The binder covered a mostly helical face of an HPt domain-containing protein from Rhodobacterales, where exposed leucines lay among glutamates and aspartates. All structures and outcomes here came from computer prediction, and none was measured in an experiment.

Target sequence: MTALTKHVDIAIRGVRDRFLDRLGERCLEIETLMLAVDDRRPEQRLIKEIAMRAHKTAGISPTLGFKDLGEIALRVESRLSDYVSAGDWPACRQMIEELLDQMEAALDQTL

Starting design, a 66-residue minibinder: SRAEKIIRALKKRLIRRLKKSKSRSAVRRYARYLKRVAEQFGLTPEETKEVMEEFKELVIEVFREQ

Predicted complex (target, then binder):
């Protein structure tokens, strides 16, 4: 039992460390994607790239103890999946800013 | 160029985040990423060096106000 518990703890720590490394990169990749988006004619390809990164952020976040991050990431993914037209983009941008704030908060708590 | 404009906008954006968060741990992560993206977007070594020196000066200013 004690040896098994130690192996499980080591494995979970490894998953968390890999998640945090990728979270740091995803945060900055989303920043770059938002700068590349043309606010007058937001490109669907770039919006899908942001949504994919929100999806990956949402996946295991709650299990690793990042419930607030997981919640905003799911909302961003859902909002971008419902994206219809350039009129929707300001609201999407606002939600993505909230996601970026939560990503940085998670990184600051653990780094 | 468009690449240079995007990289300089990213620089400005990252500094704005540092002013808000005051996170010293984010500085190295931001610097590494900014340099990598500048190179990937095709900035010359000279352009990249200039952007990175500007970033460094702005970082110093952000934390000097404390």
């Amino acid at each position: 039992m004690t040896a098994l518990t130690k192996h499980v703890d080591i494995a979970i720590r490894g998953v968390r460390d890999r998640f945090l490394d990728r979270l740091g990169e995803r945060c900055l990749e989303i920043e770059t994607l938002m700068l590349a988006v043309d606010d007058r004619r937001p490109e669907q390809r770039l919006i899908k790239e942001i949504a994919m990164r929100a999806h990956k952020t949402a996946g295991i976040s709650p299990t690793l103890g990042f419930k607030d991050l997981g919640e905003i990431a799911l909302r961003v993914e859902s909002r971008l999946s419902d994206y219809v037209s350039a009129g929707d983009w300001p609201a999407c941008r606002q939600m993505i800013e909230e996601l970026l704030d939560q990503m940085e908060a998670a990184l600051d708590q653990t780094l | 160029s468009r690449a240079e404009k995007i990289i300089r906008a990213l620089k400005k954006r990252l500094i704005r985040r540092l002013k808000k968060s005051k996170s010293r741990s984010a500085v190295r992560r931001y610097a590494r990423y900014l340099k990598r993206v500048a190179e990937q977007f095709g900035l010359t070594p000279e352009e990249t060096k200039e952007v990175m020196e500007e970033f460094k000066e702005l970082v110093i200013e952000v934390f000097r106000e404390q």

The binder's first helix lay across target L35, E31 and E97, and its second across target G24, L28 and T32. Each design was made from the baseline, meaning the best design up to that point, and compared with it.

## Design 1: position 6

With I to L at position 6, predicted binding improved. In the first helix, isoleucine had only grazed target L35, whereas leucine settled against it. Moving the branch farther from the backbone probably gave a closer hydrophobic fit. The edit was kept.

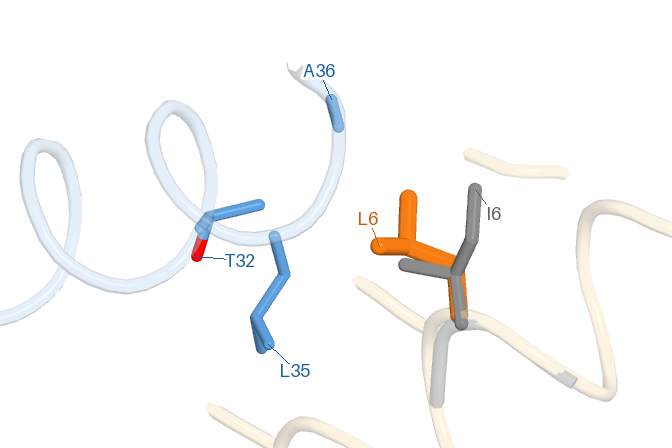
I to L at position 6 near target T32, L35 and A36, with the old side chain gray, the new one orange and target residues blue. Here and below, any dashes link polar atoms that lie close in one sampled model; the description keeps to bonds found in a majority of the models.

## Design 2: positions 29, 30 and 56

Together, R to H at position 29, Y to L at position 30 and K to M at position 56 pushed predicted binding sharply downward. In the second helix, R29 had touched target G24 and paired with E104, while binder Y30 had met target L28 and hydrogen-bonded to E104. Binder K56 had no lasting contact. The new binder could not be placed reliably, and no single edit could be blamed.

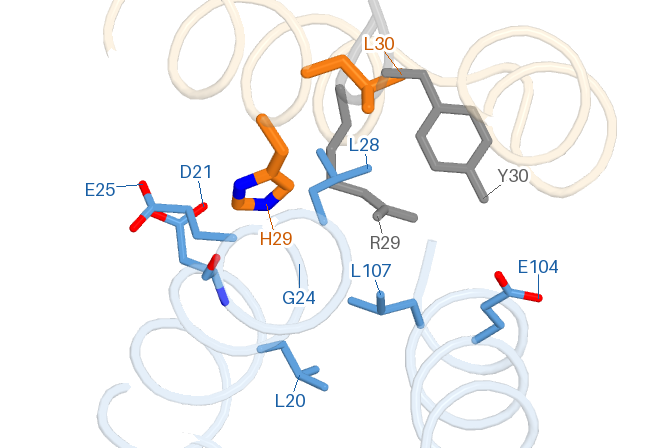
R to H at position 29 and Y to L at position 30, near target G24, L28 and E104.

## Design 3: position 21

Following S to R at position 21, the binder was predicted to bind more strongly. This loop serine had scarcely reached target D108. Arginine, longer and positively charged, formed a salt bridge with it and rested against target A105, which plausibly explained the gain. The edit joined the baseline.

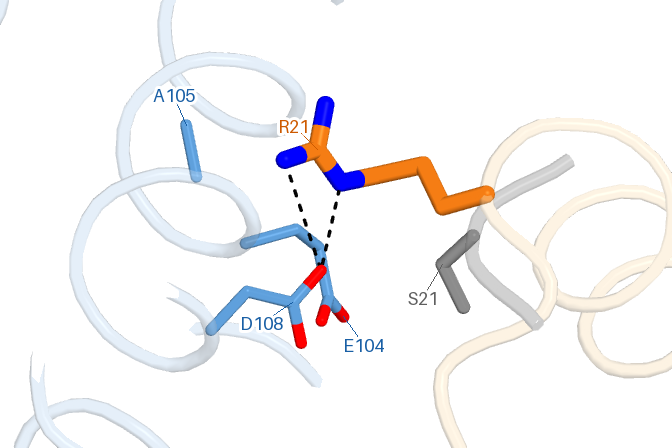
S to R at position 21, near target A105 and D108.

## Design 4: position 33

Following Y to H at position 33, the target was predicted to be bound less well than by the baseline. This second-helix residue kept its hydrogen bonds to target T32 and the L28 backbone, but the smaller ring lost target E29. Binder R36 and F41 also let go of target E25 and T32, respectively, and new contacts elsewhere apparently did not compensate.

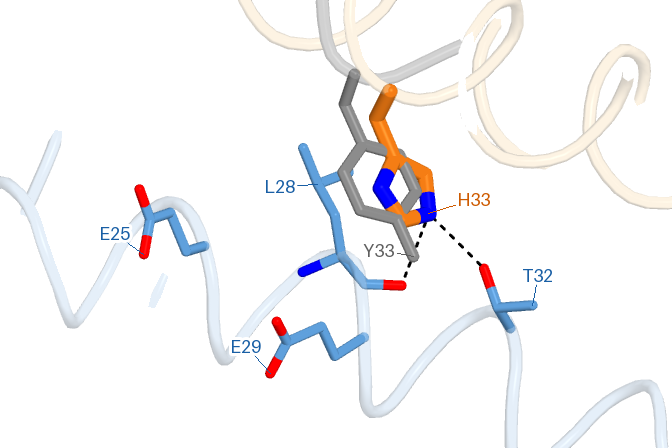
Y to H at position 33, near target L28, E29 and T32.

## Design 5: positions 20, 29 and 36

Modelled binding, given K to E at position 20, R to K at position 29 and R to L at position 36, dropped steeply. The original residues had formed salt bridges with target D101, E104 and E25, respectively. Shedding positive charge may have hurt on this acidic face, but no dependable arrangement emerged to show how.

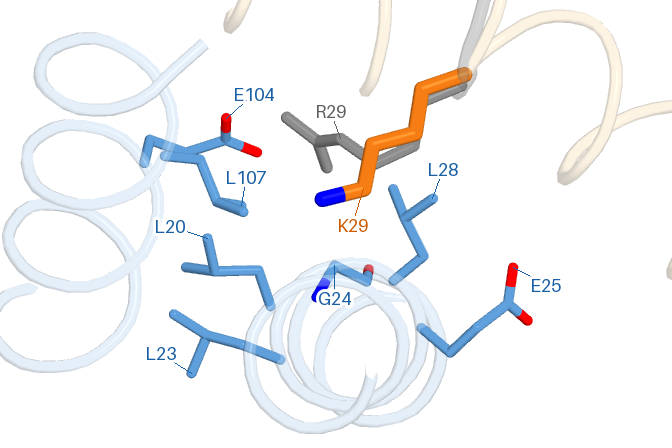
R to K at position 29, laid onto the earlier design's pose, near target G24, E104 and L107.

## Design 6: position 29

With R to I at position 29, predicted binding weakened greatly, and the binder's placement became uncertain. Short, branched and uncharged, isoleucine could not reproduce arginine's salt bridge to target E104 and may also have missed target G24.

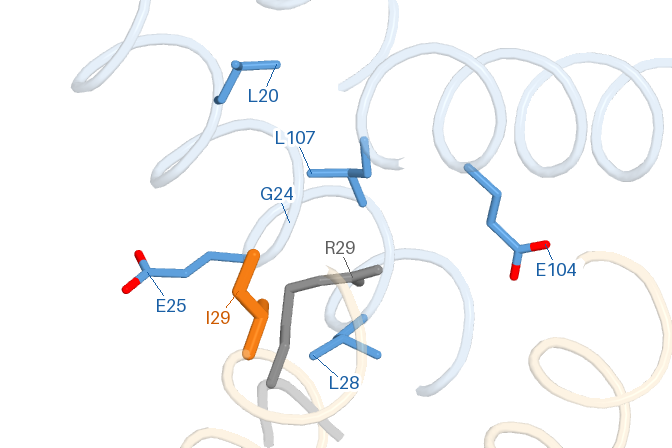
R to I at position 29, near target G24, E104 and L107.

## Design 7: position 29

On its own, R to K at position 29 pushed computed binding far downward, again leaving no trustworthy complex. Since lysine kept the positive charge, arginine's longer reach or its broad, flat guanidinium group probably mattered beside target G24 and E104.

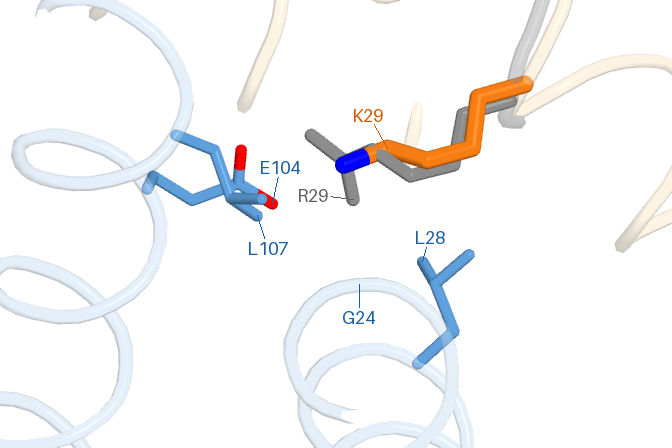
R to K at position 29, laid onto the earlier design's pose, near target G24, L28 and E104.

## Design 8: positions 14, 33 and 40

Following L to F at position 14, Y to H at position 33 and Q to E at position 40, the binder was expected to bind more strongly. In the first helix, phenylalanine lay against target L28, which leucine had only brushed. Binder H33 kept all of tyrosine's contacts, and position 40 made no steady contact before or after.

Binder L6 and L10 also gained target T32, and binder R2 paired with target E43, although binder A9 and R17 lost some contacts. Since H33 alone had hurt, F14 seemed the likeliest contributor, but this design did not isolate it. All three edits were carried forward.

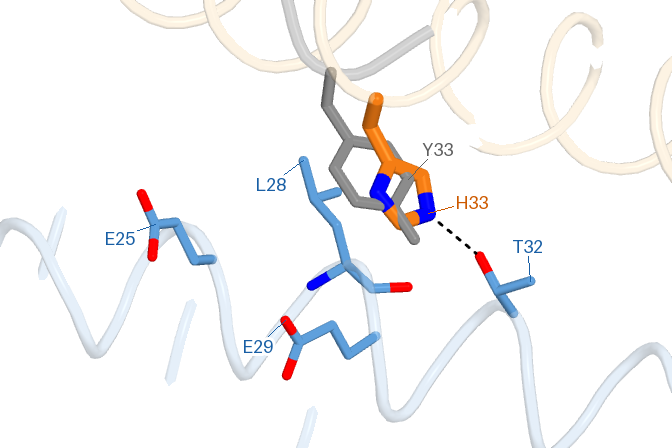
Y to H at position 33, near target L28, E29 and T32.

## Design 9: positions 6, 30 and 33

Following L to R at position 6, Y to W at position 30 and H to D at position 33, the target was predicted to be bound far worse than by the baseline. The binder shifted, and its R6 only skimmed target L35 and A36, where leucine had nestled. Binder W30 traded target L28 for E104, and binder D33 lost the hydrogen bonds to target L28 and T32. Charges beside nonpolar surface were a plausible cost, though the edits could not be separated.

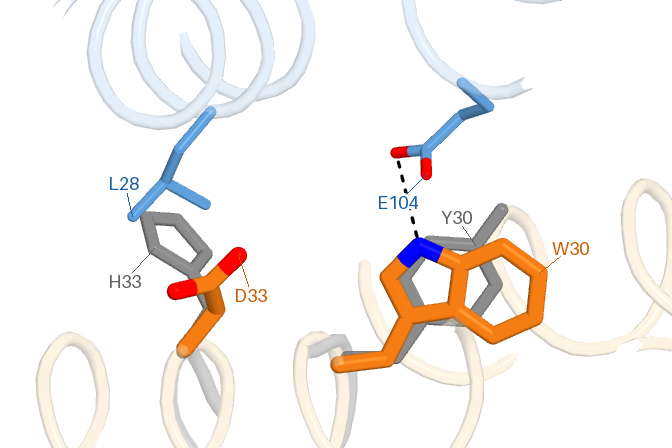
H to D at position 33 and Y to W at position 30, near target L28 and E104, with the old binder laid onto the new pose.

## Design 10: position 29

Predicted binding, given R to I at position 29, dropped. In this baseline, R29 lay against target G24 and L107 without the E104 salt bridge, suggesting that its shape counted too. Isoleucine kept target L107 and touched E104 but lost G24, and the binder shifted, detaching its R2 from the target.

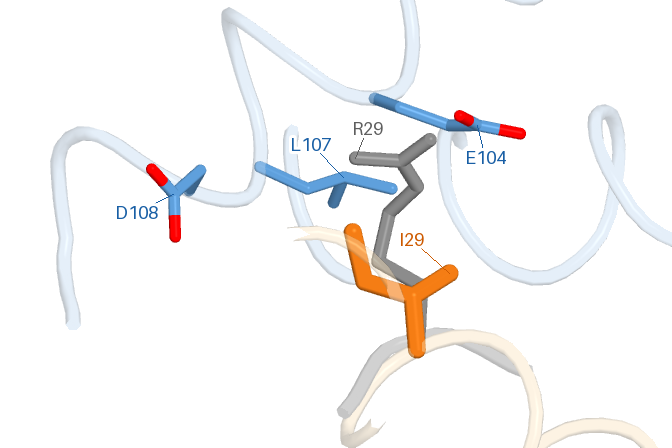
R to I at position 29, near target E104 and L107, with the old binder laid onto the new pose.

## Design 11: position 6

With L to M at position 6, modelled binding weakened greatly. Methionine touched the same target residues, T32, L35 and A36, so its own contacts did not explain the loss. Binder R2 lost target A36 and E43, and binder L10 lost target T32, hinting that the first helix sat less well.

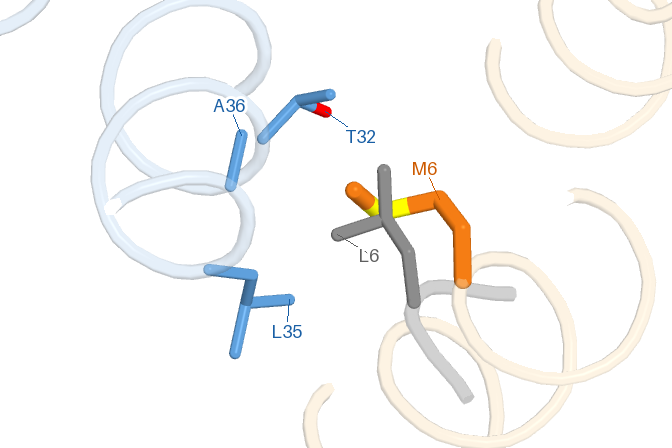
L to M at position 6, near target T32, L35 and A36.

## Design 12: position 21

The edit R to Y at position 21 pushed predicted binding steeply downward. Tyrosine still touched target D108 but, being neutral, lost the salt bridge. Like the earlier comparison with serine, this suggested that the charge pairing mattered more than contact alone.

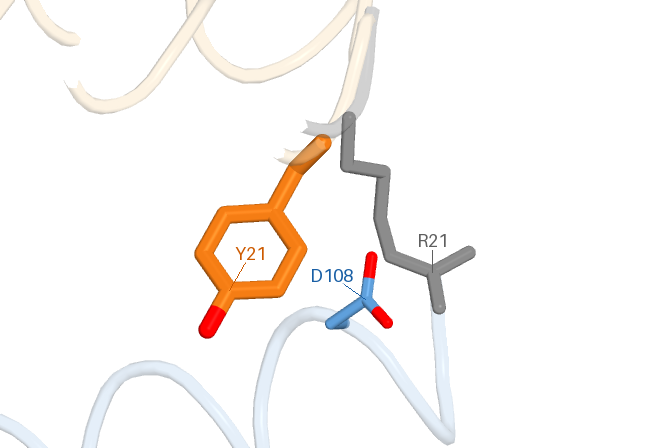
R to Y at position 21, near target D108.

## Design 13: position 14

Following F to L at position 14, the binder was predicted to bind much more weakly. Leucine hardly reached target L28, binder R2 lost its contacts, and binder L6 lost target T32. This reversal isolated the value of F14, whose larger ring probably both covered target L28 and helped seat the first helix.

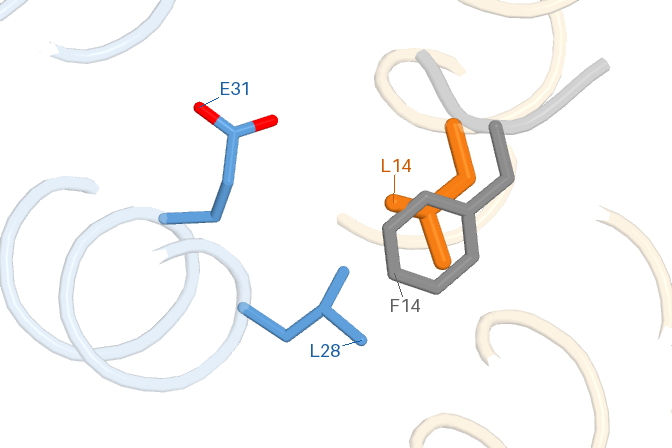
F to L at position 14, near target L28 and E31.

## Design 14: position 2

Following R to N at position 2, the target was expected to be held less well than by the baseline. Arginine had hydrogen-bonded to the backbone of target A36 and paired with E43 in a target loop. Asparagine made no lasting contact, presumably being too short and lacking the charge.

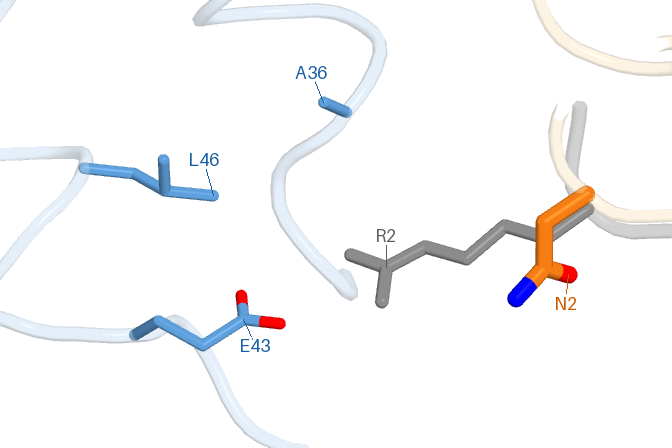
R to N at position 2, near target A36 and E43.

## Design 15: position 13

Computed binding, given R to E at position 13, fell sharply. From the first helix, arginine had lain along target L35 and bridged target E31 and E97. Glutamate would probably repel both acids, though the new complex was too uncertain to confirm this.

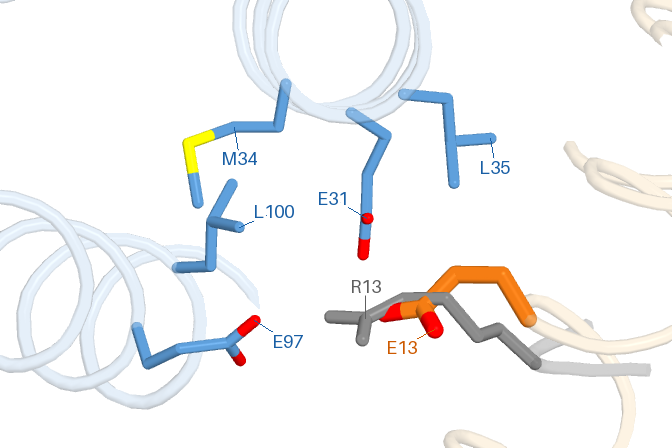
R to E at position 13, near target E31, L35 and E97.

## Design 16: positions 2, 6 and 21

With R to K at position 2, L to N at position 6 and R to K at position 21, predicted binding weakened greatly, and the binder had no reliable placement. Polar asparagine may have suited target L35 poorly, and the lysines may have paired less well with target E43 and D108. Their separate effects remained unknown.

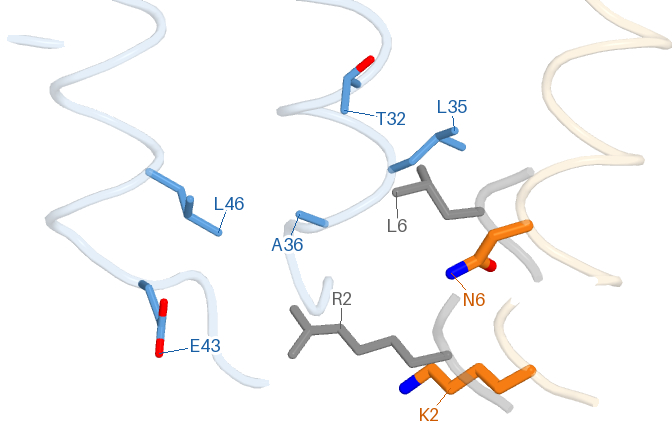
L to N at position 6 and R to K at position 2, near target L35, A36 and E43.

## The overall result

Design 8 was the best, with predicted binding far better than at the start. It carried L6, F14, R21, H33 and E40.

Final sequence: SRAEKLIRALKKRFIRRLKKRKSRSAVRRYARHLKRVAEEFGLTPEETKEVMEEFKELVIEVFREQ

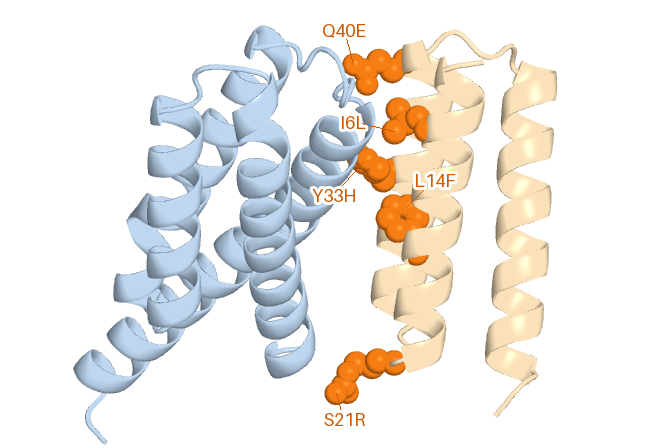
The final complex, with the target pale blue, the binder pale orange and side chains that differ from the start as orange spheres.

The predictions favored a closely fitted hydrophobic center, with binder L6 and L10 against target T32 and L35, and binder F14 and Y30 against target L28. Binder H33 supplied hydrogen bonds, but neither it nor binder E40 was shown to help by itself. Around that center they favored arginines: at position 2 for target E43, 13 for target E31 and E97, 21 for target D108, and 29 for target G24 and L107. Binder R17 paired with target E31 and E104 but was never varied.

They disfavored isoleucine or methionine at position 6, leucine at 14, neutral residues at 2 or 21, an acid at 13, and every replacement tried at 29, even lysine.